User: The target is a DUF3775 domain-containing protein from a Rhodospirillaceae bacterium.

Target sequence: MFEIDADKIGFIITKARELETHEVAVEFDHGDDLSREQIDTPSETVTEDDREEDATYEELRSWINAINDDDQCQIVALAWIGRGDFSVDEWAEALGTARQQHNDRTAEYLLGMPLLPNYLEDGLSQFGQSYDN

Starting nanobody: QVQLQESGGGLVQAGGSLRLSCAASGTDFDIYEMGWYRQAPGKEREFVAAIELFGITKYADSVKGRFTISRDNAKNTVYLQMNSLKPEDTAVYYCAVVASPPGRRRLYRYWGQGTQVTVSS

The predicted pose of the binder on its target:
Amino acid sequence: MFEIDADKIGFIITKARELETHEVAVEFDHGDDLSREQIDTPSETVTEDDREEDATYEELRSWINAINDDDQCQIVALAWIGRGDFSVDEWAEALGTARQQHNDRTAEYLLGMPLLPNYLEDGLSQFGQSYDN
Amino acid sequence: QVQLQESGGGLVQAGGSLRLSCAASGTDFDIYEMGWYRQAPGKEREFVAAIELFGITKYADSVKGRFTISRDNAKNTVYLQMNSLKPEDTAVYYCAVVASPPGRRRLYRYWGQGTQVTVSS
């Protein structure tokens, strides 16, 4: 059973959903449907909307980095349960893997998941947990 | 910009082995995933294997049990160990990296130039 406060998970879900409306996700669907080589200049002009999303992203990234390492690992493991990488009865294995792989880019890894809020909600649901909005 | 250099391709007899490597270099990027795709003549590029920052691996069904992906995070290098090779594995193999500039939400997939793998019967 995970030990992290479900209200911390709810905060992440809520904030990550504020980001999703303008996410130009590189699809992790393993298709070659994006011409990445056409992004040949790193100086693409940042729009006003992109700056607001960047600020919200930085707020959430900083918040995740500020919570303790064990909570970060539990968030990663919970996301993996929701994504289907581990079943709920494999919690100890998922958490152990997250602890073994833990690093200073954990927030970026989490925020790079295109459906992070859905994964966390599904993970909570598999543990019979809910959070307050 | 991320730059990718593949190596390790070549000609091998069926049942043989090859090890591909791909080194990622460039300016400060947050690398989320590294992996391999392949394209045989007259076919669409298809997924082979990928490994995420936290070590979760994914494989196409056609290569499970024969191919093993690994990465060296200190060198930003991904490896594909290909065992029990079949003529059907003949293709150009492309390294792919999913990454973003630091502090940005957007993720991009970057492609290598490809390395030829030919499996003769």

Model: All structures and outcomes here are computed predictions, so real binding may differ.

User: Binder Y32, in CDR1, rests against target Y109 and G112. Does Y32F improve or worsen binding?

Model: It is predicted to improve it. F32 keeps both contacts and adds target E108, suggesting this spot suits a ring without a polar hydroxyl. Y32F enters the working design.

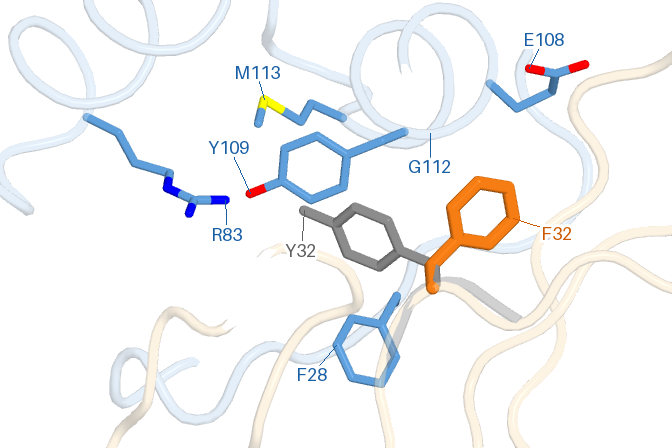
Y32F near target E108, Y109 and G112, with the old side chain gray, the new orange and target residues blue. These views use one predicted model apiece and draw its polar contacts as dashes; the description keeps to bonds found in a majority of the models.

User: Binder E52, in CDR2, forms a salt bridge with target R83 and a hydrogen bond with Y109. Is the E52V version a better binder than the working design?

Model: No, it is predicted to be far poorer, with no reliable bound arrangement. Valine can make neither bond, so this probably removes an anchor. E52 stays.

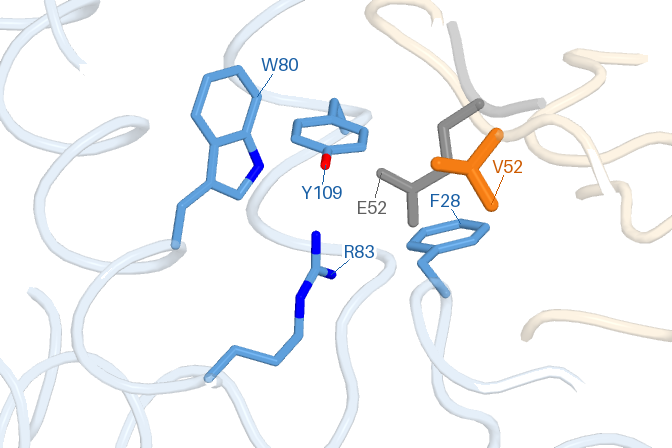
E52V beside target R83 and Y109.

User: Binder G55, in CDR2, grazes target Q101. Would ordering G55I give me a better binder?

Model: No, expect a much worse one. I55 reaches target T97, but the binder shifts, losing its salt bridge to target D50. The loop may need glycine's small size or backbone freedom.

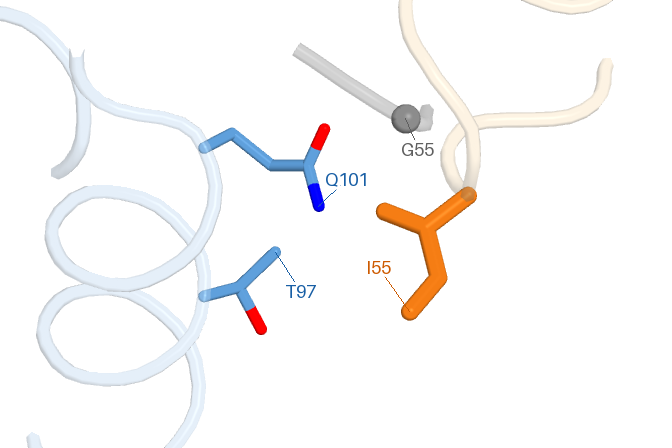
G55I beside target T97 and Q101.

User: Binder F32 touches target E108, Y109 and G112. Is F32W expected to keep, gain or lose binding?

Model: It is expected to lose binding. W32 has the same partners, but binder F54 loses target H102 and N103. The larger ring may disturb how CDR2 sits.

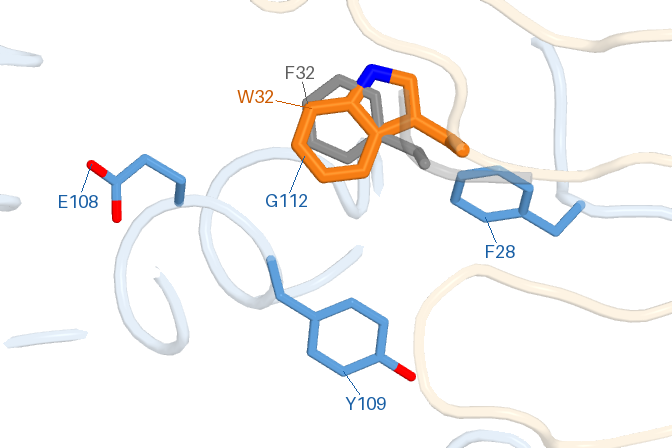
F32W beside target E108, Y109 and G112.

User: Returning to binder G55 and its light contact with target Q101, does G55T help or hurt?

Model: It hurts predicted binding badly. T55 presses against Q101, the binder moves, and its F32 loses target E108. With both polar and hydrophobic replacements failing, the likely problem is accommodating a branched side chain.

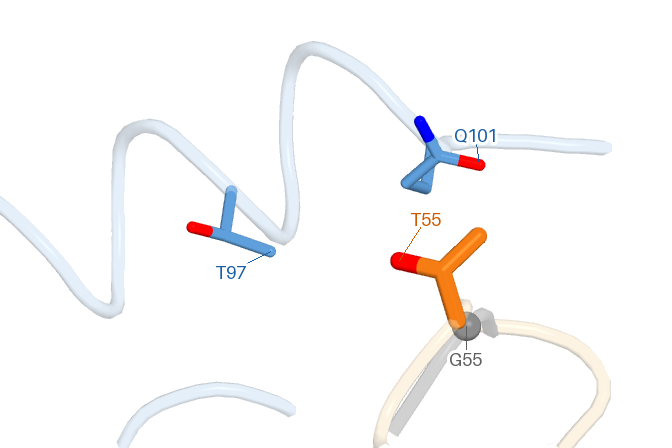
G55T beside target T97 and Q101.

User: Binder R104, in CDR3, makes a salt bridge with target D54. Is the R104I version better?

Model: No, they are predicted to be on par. I104 finds no lasting contact, and the shifted binder also loses its bridge to target D50. Neither bridge seems essential in this design, but R104 stays.

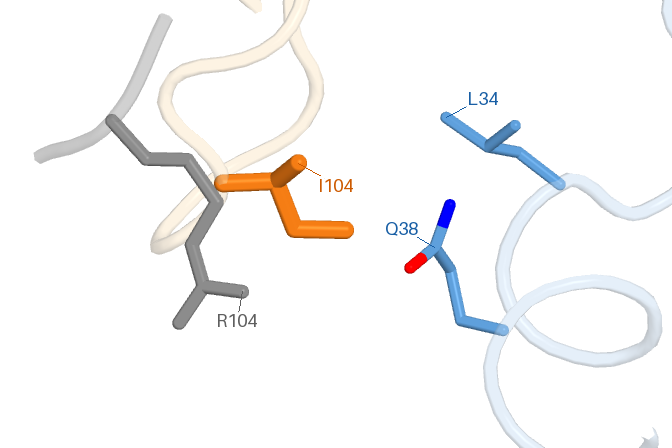
R104I near target L34 and Q38, with the old binder overlaid on the new pose.

User: Binder G103, also in CDR3, brushes target Y57. Would G103I give me a better binder?

Model: No, expect an equivalent one, so G103 stays. I103 only skims target D54. As the pose adjusts, binder R104 gains a bridge to target D50 while binder R105 loses target L19, perhaps an even trade.

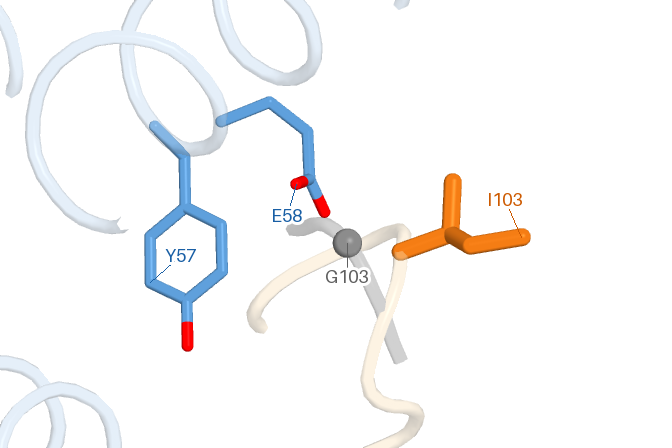
G103I near target Y57 and E58.

User: Binder R106, in CDR3, pairs its charge with target D50. Should R106Y keep, gain or lose binding?

Model: It is predicted to keep it. Y106 just grazes target H22, and the bridges to target D50 and D54 disappear. A new one between binder R105 and target E53 may compensate. The working design is unchanged.

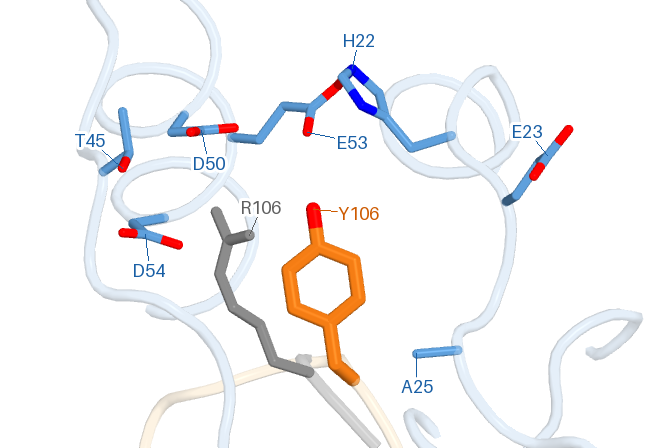
R106Y near target H22, D50, E53 and D54.

User: Binder F54, in CDR2, nestles among target V76, W80, Q101, H102, N103, T106 and Y109. Does F54Y improve or worsen binding?

Model: It worsens predicted binding. Y54 gains a hydrogen bond to target T106, but the pose moves and contact with H102 goes. This partly hydrophobic pocket may have little room for a hydroxyl.

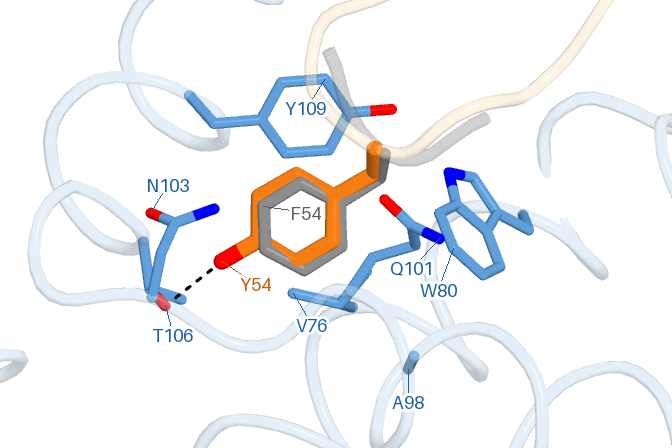
F54Y among target V76, W80, T106 and Y109.

User: With binder F54 still in that pocket, is the F54L version better than the working design?

Model: Yes, it is the better binder in the prediction. L54 retains target V76, W80, Q101 and Y109, while binder R105 now reaches target L111. Smaller but still hydrophobic, leucine may let the binder settle more comfortably. F54L is carried forward.

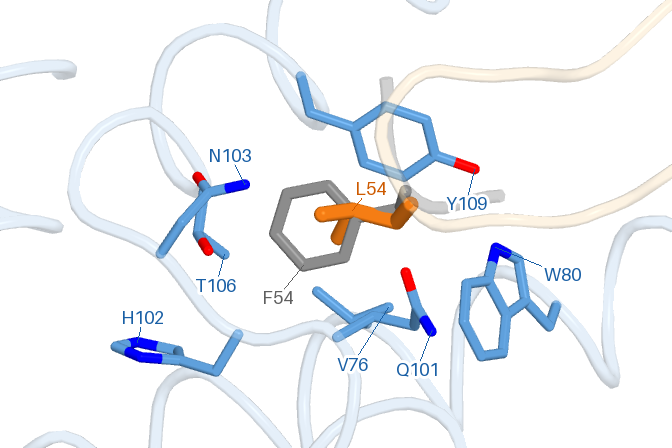
F54L among target V76, W80, Q101 and Y109.

User: Binder D30, in CDR1, forms a salt bridge with target R105 but lies against the similarly charged E108. Would D30N give me a better binder?

Model: No, expect an equivalent one. N30 hydrogen-bonds to target R105, which binder L53 now touches too. Relief from repulsion may offset the lost bridge. D30 stays in the working design.

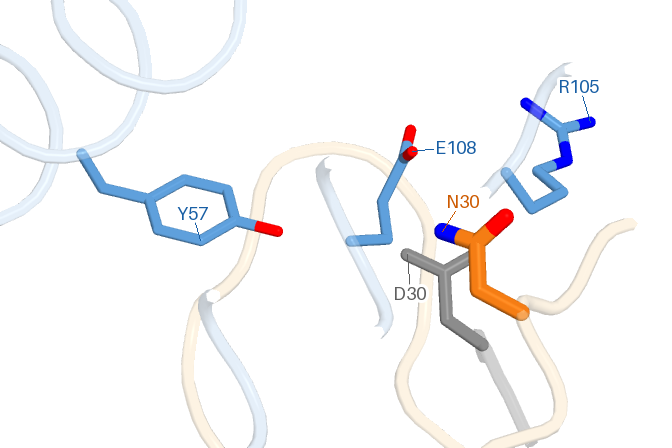
D30N beside target R105 and E108.

User: Binder R104 still bridges to target D54. Is R104M expected to keep, gain or lose binding?

Model: It is expected to lose binding. M104 only brushes target S43, D54 and Y57, and neighboring CDR3 residues lose contacts with target L111, M113 and P114. Since R104I removes the bridge harmlessly in an earlier design, these secondary losses may matter more than charge.

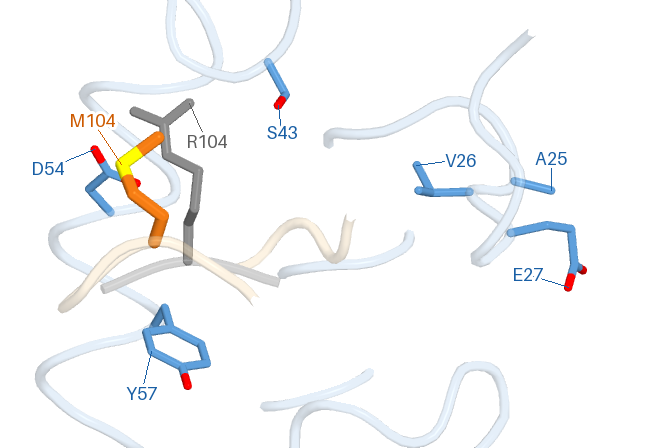
R104M near target S43, D54 and Y57.

User: Binder L107, in CDR3, touches target I39, D40, G112 and P114, with its backbone hydrogen-bonded to I39 and D40. Binder D30 still sits by target R105 and E108. Does combining D30N and L107Q improve or worsen binding?

Model: It improves predicted binding, and both substitutions join the working design. Q107 hydrogen-bonds to the backbone of target G112, and N30 to target R105. In the shifted pose, binder F32 gains target M113 and binder R105 bridges to target E53. Because D30N alone is neutral, glutamine's new bond probably contributes, though it may depend on N30.

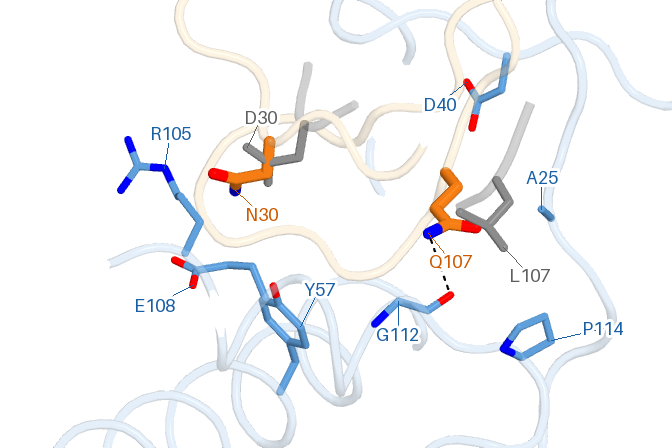
D30N and L107Q near target D40, R105, E108 and G112.

User: Binder G103 now lightly touches target D54, Y57 and E58. Is the G103S version better?

Model: No, they are predicted to be on par, so G103 remains. S103 hydrogen-bonds to target E58, and other CDR3 contacts rearrange. The contacts do not explain why the added bonding brings no gain.

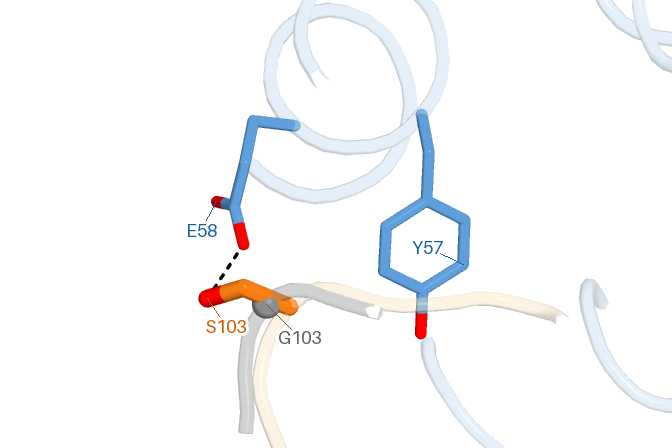
G103S beside target Y57 and E58.

User: Binder E52 bonds to target R83 and Y109, while binder L54 occupies the pocket by target V76 and W80. Would E52I with L54A give me a better binder?

Model: No, expect a far worse one, with no dependable pose. Losing glutamate's bonds could suffice, as E52V suggests. Alanine may also underfill the pocket, but this trial cannot separate the two.

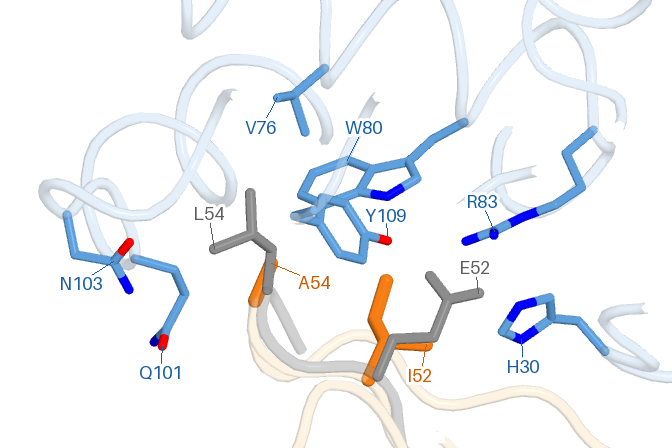
E52I and L54A near target V76, W80, R83 and Y109.

User: Binder F32 lies against target Y109, G112 and M113, and binder Y110, in CDR3, grazes target P42. Should F32R with Y110V keep, gain or lose binding?

Model: The pair is predicted to lose binding. R32 retains only target G112, V110 has no stable partner, and binder Q107 loses its packing against G112. Removing the ring at 32 is a plausible cause, but neither substitution is tested alone.

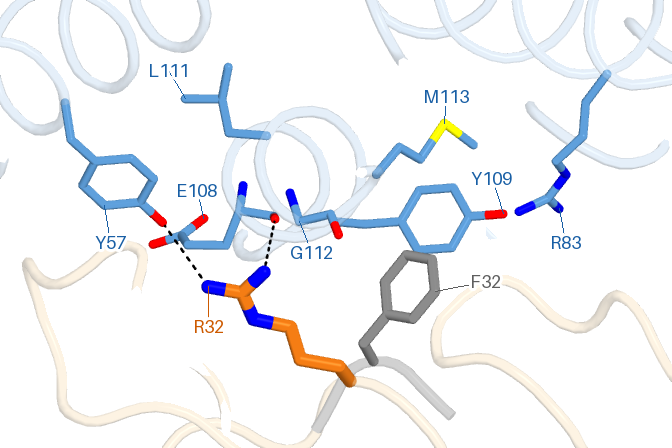
F32R near target Y109, G112 and M113.

User: Which design is best overall?

Model: The one carrying D30N, Y32F, F54L and L107Q. It is predicted to bind far better than the start, with a confidently modelled interface.

Final sequence: QVQLQESGGGLVQAGGSLRLSCAASGTDFNIFEMGWYRQAPGKEREFVAAIELLGITKYADSVKGRFTISRDNAKNTVYLQMNSLKPEDTAVYYCAVVASPPGRRRQYRYWGQGTQVTVSS

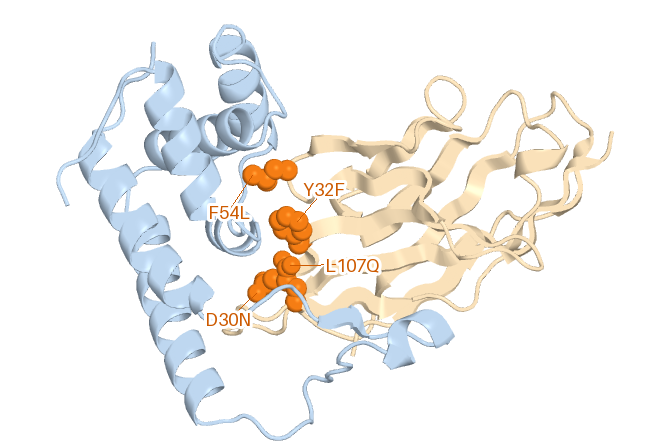
The final complex, with the target pale blue, the binder pale orange and the side chains from D30N, Y32F, F54L and L107Q as orange spheres.

User: What does this target want from a binder?

Model: The predictions favor a CDR2 anchor: glutamate at 52 bonding to target R83 and Y109, and a compact hydrophobic side chain at 54 against target V76 and W80. There, leucine beats phenylalanine, which beats tyrosine. Binder L53 and I56 add surrounding contacts, and 55 is best left as glycine.

In CDR1, they favor phenylalanine at 32 over target Y109 and G112. The neutral amides of binder N30 and Q107 do well together, bonding to target R105 and the G112 backbone. The CDR3 arginines at 104 to 106 face acidic target D50, E53 and D54, although individual bridges seem dispensable and binder position 103 tolerates change.

The predictions argue against hydrophobic replacements at 52, branched side chains at 55, tyrosine or tryptophan at 32, and methionine at 104. An extra hydrogen bond alone does not ensure better predicted binding.